Reworking a nanobody against the aspartate-rich face of a DUF3052 domain

The surface covered here is strongly acidic: a group of loops lined with aspartates, bordered by one side of a helix, with a few greasy or aromatic residues between them. It belongs to a DUF3052 domain-containing protein from Actinomycetes, and the binder is a nanobody of 124 residues. Both the structures and the outcomes below are a prediction model's reading of the interface; none of it was measured at the bench. Residues are numbered sequentially along each chain, not by an antibody scheme.

Target sequence: MSTTAGHAEGQRSSVELRLRAEKLGFSAGQVVQEIGYDTDVDEDLRRAIEEVTGNALVGADYDDVVDAVLLWWRDGDGDLVDALVDALTSLADGGTVWVLSPKAGRPGHVEPSDITEAAPTAGLAQTSTVSAGRDWSGARLVAPRSKRR

Starting binder sequence: DVQLVESGGGLVHPGGSLRLSCAASGRTSIVYAMGWFRQAPGKDREFVAAIGYRGANTYYADSVQGRFTISRDNDKNSVYLQMNSLKPEDTAVYYCAASRYNLLGRSESKYKYWGRGTQVTVSS

In the starting model, the binder's CDR3 did most of the work. R100 formed salt bridges with target D79 and D82, and Y101 lay against W73, D82, A83 and D86 while hydrogen-bonding to D86. N102 bonded to D77, L103 sat on I35 and W73, and R106 paired with D61. From CDR2, R54 formed a salt bridge with D77, N57 hydrogen-bonded to D38, and Y59 hydrogen-bonded to D61. Y32 in CDR1 covered G76, D77 and G78.

Step 1 made two CDR2 replacements, A56->I and N57->V. A56 had no lasting contact with the target, while N57 hydrogen-bonded to target D38. With A56->I and N57->V, the hold of the binder on the target was predicted to loosen by a wide margin, so the starting design was kept. V57 only grazed D38, and neighbouring Y59 lost its contacts with D61. Valine cannot replace asparagine's side-chain hydrogen bond, which may explain part of the drop.

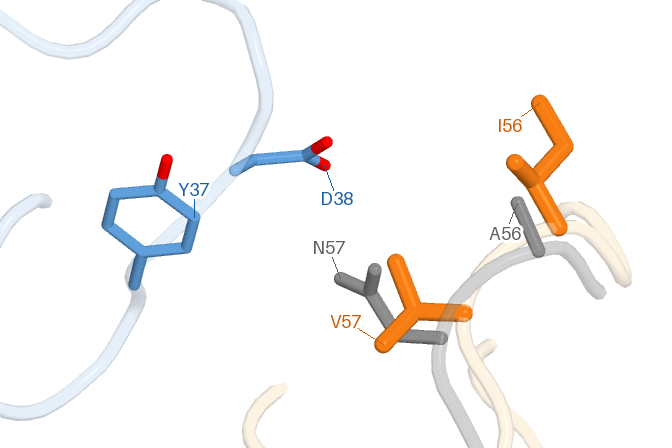
Close-up of N57->V and A56->I beside target residues Y37 and D38, with the old side chains in gray, the new ones in orange and the target's residues in blue. Each close-up shows one of several predicted models, with close polar atoms joined by dashes; the discussion ignores those that don't recur across predictions.

Step 2 changed four CDR3 residues: N102->K, L103->W, R106->Y and K112->N. N102 bonded to D77, L103 sat on I35 and W73, R106 paired with D61, and K112 lay at the edge of D82. Note: this set was expected to weaken the complex with the target severely, and it was dropped. The model could not place the variant reliably, so there are no new contacts to read. Two positive charges facing an acidic surface were removed and one was added, but the four effects cannot be separated.

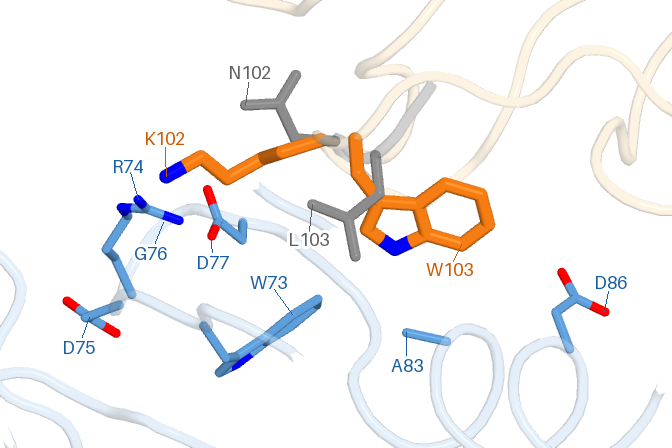
Close-up of L103->W and N102->K, with the variant laid onto the earlier design's pose, near target residues W73, R74, D75, G76, D77, A83 and D86.

Step 3 combined A56->I in CDR2 with G105->T in CDR3. A56 still had no lasting target contact, and G105 merely brushed A60. Think of A56->I with G105->T as a predicted upgrade to binding; the pair was carried forward as the best design so far. T105 hydrogen-bonded to D61, and the backbone of R106 gained a bond to the same aspartate, although N102 lost one of its hydrogen bonds to D77. Threonine's hydroxyl gives a polar partner that glycine lacks, a plausible source of the gain. I56 made no lasting contact, and its share is unknown.

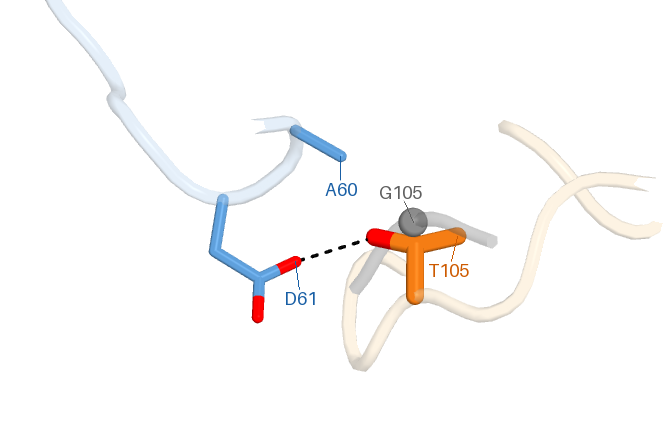
Close-up of G105->T near target residues A60 and D61.

Step 4 replaced Y32->G in CDR1 and S99->A at the start of CDR3. Y32 lay against D77 and G78; S99 touched nothing steadily. Binding to the target was what the model examined for this variant, and the predicted result was rough parity with the best design so far, which stayed in place. G32 kept only a trace of contact with D77, and Y101 lost its contact with G78. Meanwhile N57 bonded to the backbone of Y37, and K110 formed a salt bridge with D86. Those gains may have offset the lost aromatic surface.

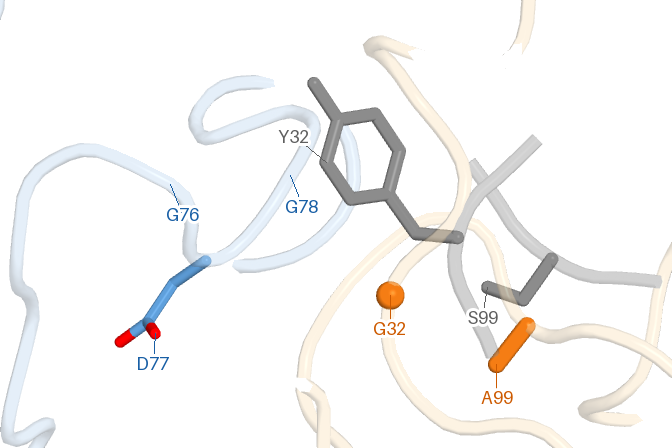
Close-up of Y32->G and S99->A near target residues G76, D77 and G78.

Step 5 took two arginines out of CDR3, R100->G and R106->Y. R100 formed salt bridges with D79 and D82, and R106 formed one with D61. Swap in both replacements and the binder was predicted to end up weaker, so neither was kept. G100 retained only its backbone pairing with D79, while Y106 still contacted D61 and bonded to its backbone. K112 picked up a salt bridge with D82. Losing charge opposite the aspartates probably hurt, though this step alone does not say which arginine mattered more.

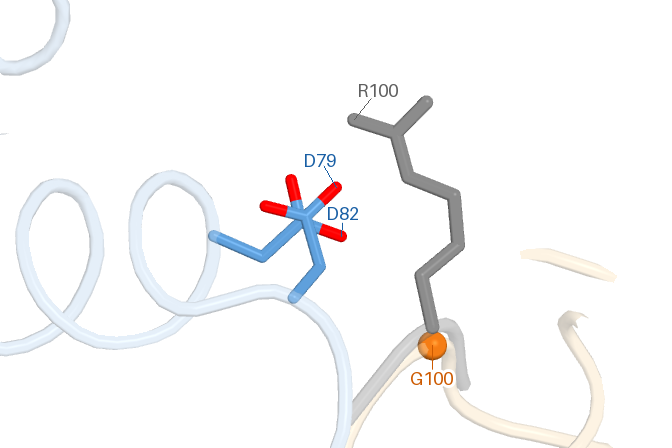
Close-up of R100->G near target residues D79 and D82.

Step 6 made four replacements: N57->R in CDR2, and N102->H, T105->I and S107->A in CDR3. N57 hydrogen-bonded to D38, N102 paired with D77 through its backbone and lay against it, T105 hydrogen-bonded to D61, and S107 just reached D61. With this set, the hold of the binder on the target was predicted to loosen drastically, and the best design so far did not change. No trustworthy pose emerged. Isoleucine cannot make threonine's hydrogen bond, which may have contributed, but the blame cannot be divided.

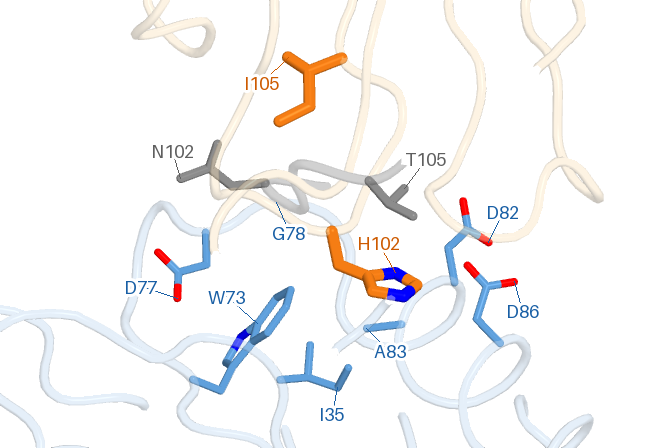
Close-up of N102->H and T105->I near target residues I35, W73, D77, G78, D82, A83 and D86.

Step 7 replaced Y32->H in CDR1, Y53->N and R54->W in CDR2, and L103->M in CDR3. Y32 lay against D77 and G78, Y53 skimmed G76, R54 had no lasting contact in this model, and L103 sat on I35. Note: the set was expected to weaken the complex with the target, and it was set aside. Yet the contacts looked richer: H32 and N53 bonded to the backbone of G76, W54 bonded to D77, and M103 reached both I35 and A60. The contacts do not explain the loss.

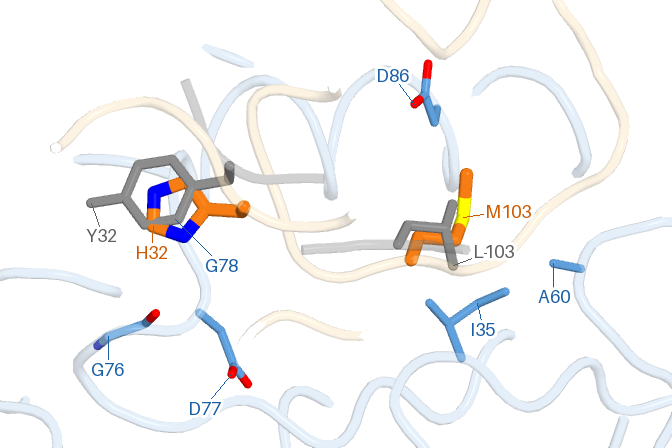
Close-up of Y32->H and L103->M near target residues I35, A60, G76, D77, G78 and D86.

Step 8 paired Y32->A in CDR1 with R106->Y in CDR3. Y32 covered D77 and G78; R106 held D61 through a salt bridge, its backbone and side-chain contact. Think of the pair as a roughly neutral edit for predicted binding, not carried forward. A32 still touched D77, and Y106 kept the backbone bond and contact with D61 without the charge pairing. Y53 now lay on G76, and N57 bonded to the backbone of Y37. The remaining contacts at D61 may have been enough to compensate for the lost charge.

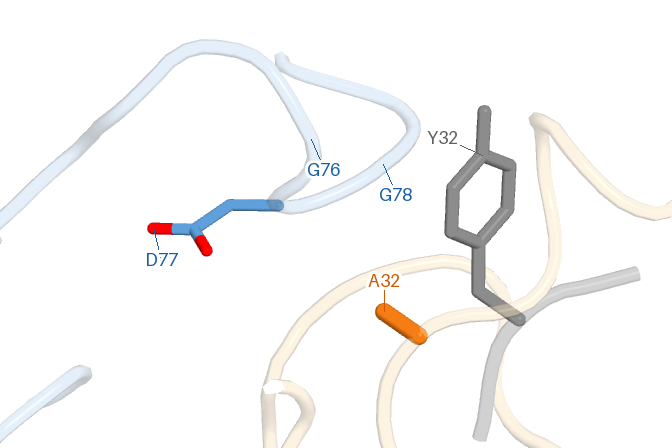
Close-up of Y32->A near target residues G76, D77 and G78.

Step 9 changed Y32->E in CDR1, Y59->L in CDR2, and Y101->P and L103->V in CDR3. Y32 lay on D77 and G78, Y59 hydrogen-bonded to D61, Y101 spanned W73, G78, D82, A83 and D86 with a hydrogen bond to D86, and L103 sat on I35. Binding to the target was examined for this variant too, and the predicted result was a heavy loss relative to the best design so far, which was retained. The pose was too uncertain to interpret. Three aromatic side chains disappeared and a negative charge arrived on an acidic surface, a likely but unseparated set of causes.

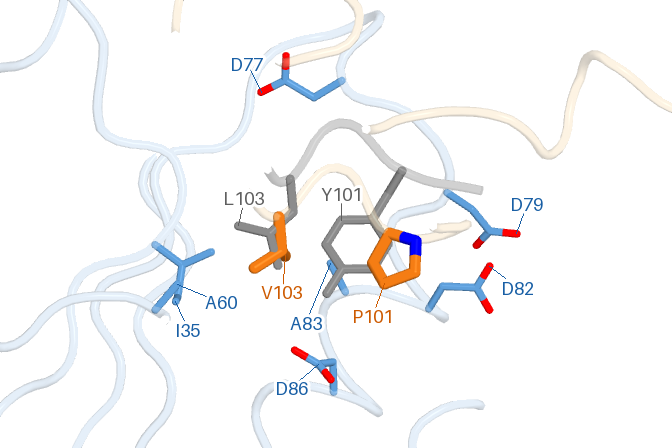
Close-up of Y101->P and L103->V near target residues I35, A60, D77, D79, D82, A83 and D86.

Step 10 replaced R100->Y and S107->H, both in CDR3. R100 formed salt bridges with D79 and D82, and S107 only skirted D61. Swap in both and the binder was predicted to end up weaker; the earlier design remained the base. Y100 kept the backbone pairing with D79 and lay against D82, while H107 gained contact with D61 and a bond to its backbone. Tyrosine's lack of positive charge is the likelier problem, since position 107 gained contacts.

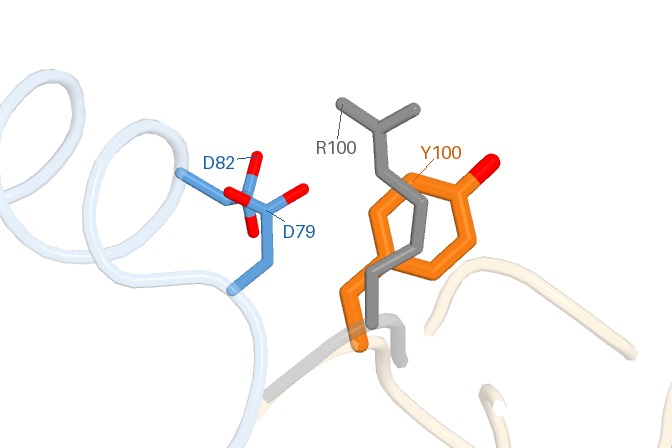
Close-up of R100->Y near target residues D79 and D82.

Step 11 replaced L103->I and S107->K in CDR3. L103 sat on I35, and S107 made slight contact with D61. With L103->I and S107->K, the hold of the binder on the target was predicted to tighten, and both became part of the best design so far. I103 shifted its contact to A60, while K107 lay against D61 and formed a salt bridge with D63. A new positive charge among aspartates is the likelier benefit, though the two replacements were not tested apart.

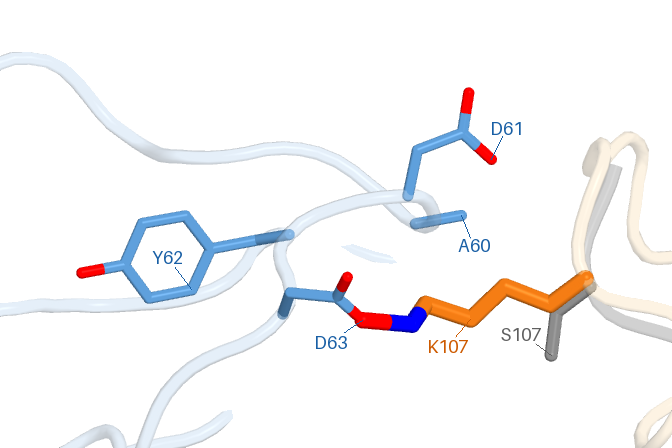
Close-up of S107->K near target residues A60, D61, Y62 and D63.

Step 12 combined Y32->E in CDR1 with R100->K in CDR3. Y32 covered G76, D77 and G78; R100 formed salt bridges with D79 and D82. Note: the pair was expected to weaken the complex with the target, and it was not adopted. E32 still touched D77 and G78, but K100 kept a salt bridge only with D79. R54 gained one with D40 and K110 one with D86. Glutamate brings negative charge towards aspartates, and lysine held one partner where arginine held two; either could account for the result.

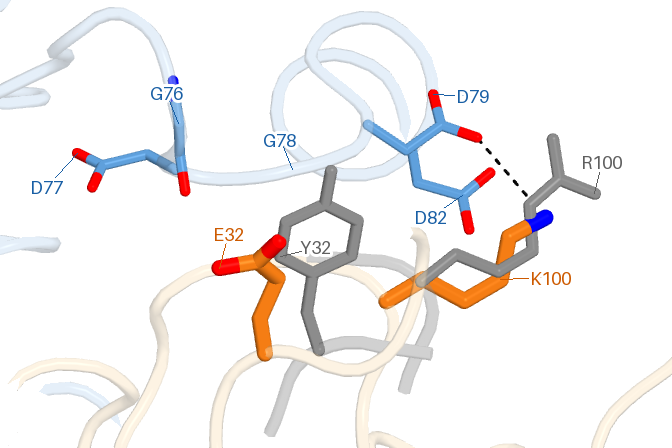
Close-up of R100->K and Y32->E near target residues G76, D77, G78, D79 and D82.

Step 13 replaced N57->V in CDR2 and R106->S in CDR3. N57 hydrogen-bonded to D38, and R106 formed a salt bridge with D61. Think of the pair as close to neutral for predicted binding; the best design so far stood. V57 lay against D38, and S106 held D61 by a side-chain hydrogen bond as well as through its backbone. K110 added a salt bridge with D86. Serine's small polar side chain may have made up for the lost charge.

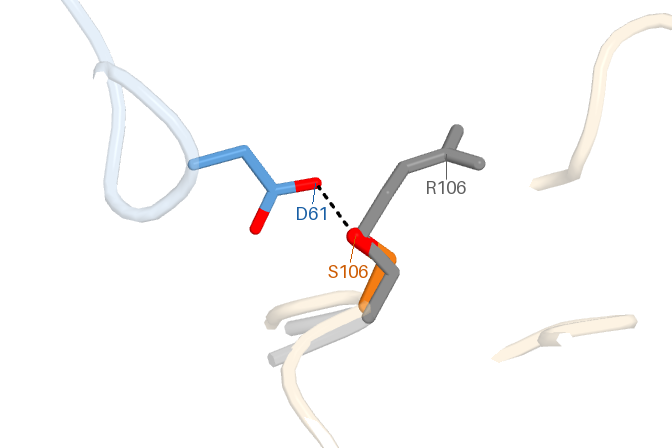
Close-up of R106->S near target residue D61.

Step 14 replaced I30->S in CDR1 and N57->V in CDR2. I30 made no lasting contact, while N57 hydrogen-bonded to D38. Binding to the target was examined once more, and the predicted result was approximate parity with the best design so far, so nothing was carried forward. S30 also stayed clear of the target, and V57 exchanged the hydrogen bond for side-chain contact with D38. That contact may have roughly balanced the lost bond.

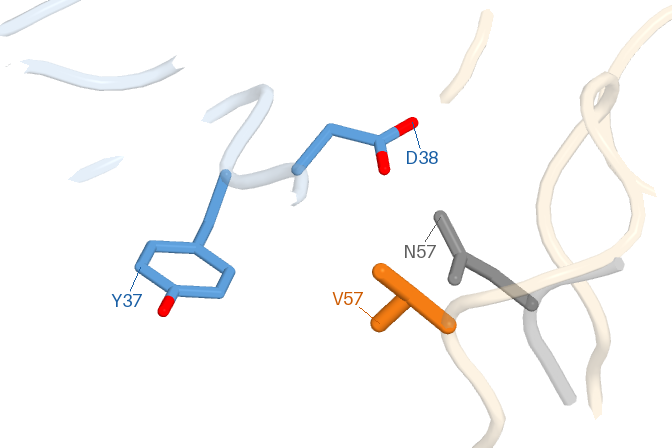
Close-up of N57->V near target residues Y37 and D38.

Step 15 replaced R54->K in CDR2, and R100->G, R106->H and K107->F in CDR3. R54 formed a salt bridge with D77, R100 with D79 and D82, R106 with D61, and K107 with D63. Swap in all four and the binder was predicted to end up weaker, leaving the previous best in force. K54 lost steady contact, and G100 kept only its backbone pairing. H106 still hydrogen-bonded to D61, and F107 lay against D61 and D63. The loss of several charge pairings is the likely reason.

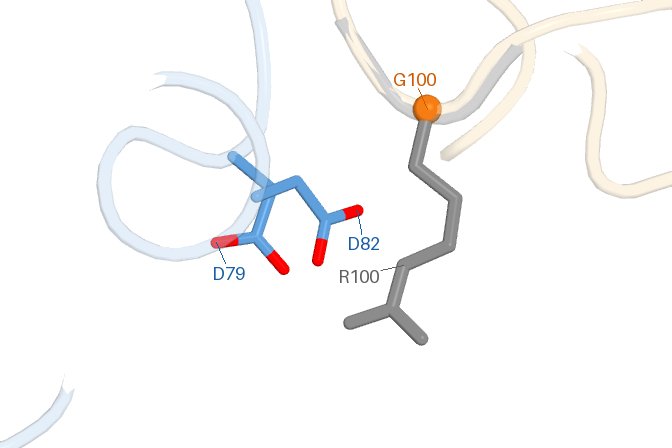
Close-up of R100->G near target residues D79 and D82.

Step 16 replaced Y59->N in CDR2 and R106->N in CDR3. Both old residues were on D61, Y59 through a hydrogen bond and R106 through a salt bridge and its backbone. With Y59->N and R106->N, the hold of the binder on the target was predicted to be about unchanged, and the pair was not retained. N59 kept a hydrogen bond to D61, and N106 kept the backbone one. T105 and K107 added bonds to the backbones of A60 and D61. Polar replacements seem to have preserved enough of this contact.

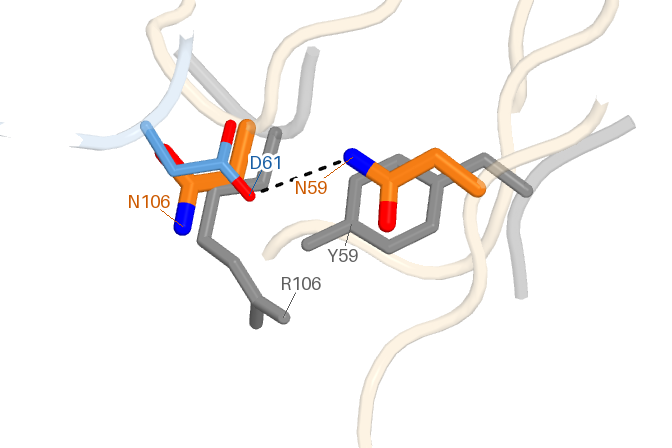
Close-up of R106->N and Y59->N near target residue D61.

Step 17 replaced Y101->F and L104->Y in CDR3. Y101 lay across W73, G78, D82, A83 and D86 and hydrogen-bonded to D86; L104 barely met A60. Note: the pair was expected to weaken the complex with the target greatly, and it was rejected. The model gave no dependable placement. Phenylalanine keeps the ring but lacks the hydroxyl needed for the bond to D86, a possible cause, although the bulkier Y104 could equally be at fault.

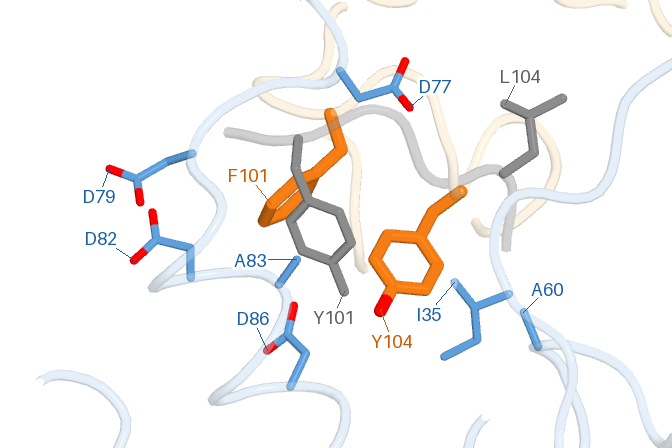
Close-up of Y101->F and L104->Y near target residues I35, A60, D77, D79, D82, A83 and D86.

Step 18 replaced Y32->G in CDR1, Y53->A and N57->V in CDR2, and R106->S in CDR3. Y32 covered G76, D77 and G78, Y53 lightly met G76, N57 hydrogen-bonded to D38, and R106 formed a salt bridge with D61. Think of the set as a predicted upgrade to binding, carried forward whole. V57 lay against Y37 and D38, S106 hydrogen-bonded to D61, and R54 formed a salt bridge with D40. G32 and A53 made only faint contact. The new charge pairing at R54 may have outweighed the lost tyrosine contacts, but no single replacement can claim the gain.

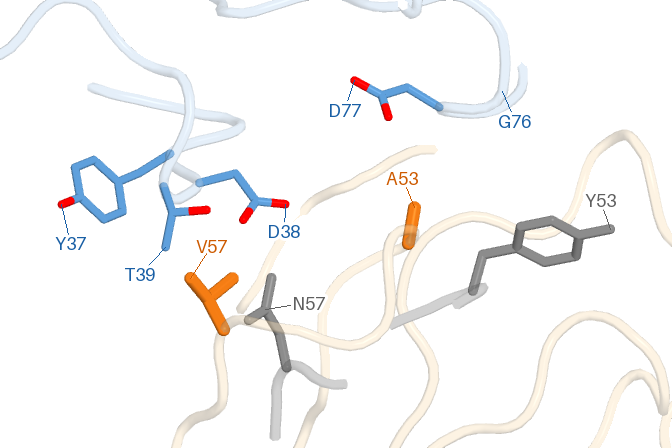
Close-up of N57->V and Y53->A near target residues Y37, D38, T39, G76 and D77.

The design from step 18 was the overall best, predicted to be far stronger than the starting one. It carries Y32->G, Y53->A, A56->I, N57->V, L103->I, G105->T, R106->S and S107->K.

Final binder sequence: DVQLVESGGGLVHPGGSLRLSCAASGRTSIVGAMGWFRQAPGKDREFVAAIGARGIVTYYADSVQGRFTISRDNDKNSVYLQMNSLKPEDTAVYYCAASRYNILTSKESKYKYWGRGTQVTVSS

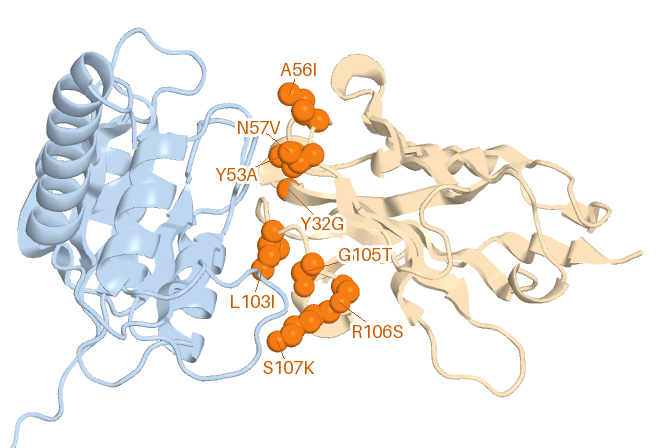
The whole final complex, with the target in pale blue, the binder in pale orange and the side chains that differ from the start shown as orange spheres.

What this target appears to want, by these predictions, is positive charge placed at a few points, supported by small polar groups and one well-seated tyrosine. Arginine at binder position 100 is the most consistent feature: glycine, tyrosine and lysine there all came in weaker variants, always with other replacements. It faces D79 and D82. R54 is also worth keeping, since it reaches D38 and D40 in the final model, and both variants that changed it were predicted weaker. K107 suits the area around D61, and K110 pairs with D86.

Keep Y101, which rests on W73 and the helix and bonds to D86; the proline and phenylalanine variants both lost a reliable pose, though neither was tested alone. N102 deserves the same caution. At 103, isoleucine came with a gain, while tryptophan, methionine and valine came in weaker sets. Threonine at 105 gives D61 a hydrogen-bonding partner.

Other positions are more forgiving. Position 106 accepted tyrosine, serine or asparagine in variants that held level, so a charge there seems dispensable. Y32 could shrink to glycine or alanine, but glutamate appeared only in weaker sets and is best avoided against so many aspartates. Valine at 57 depends on its surroundings: it came with a large loss in the starting design, but with parity or a gain later. The predictions favor keeping the arginine and tyrosine anchors fixed, and testing the remaining replacements one at a time.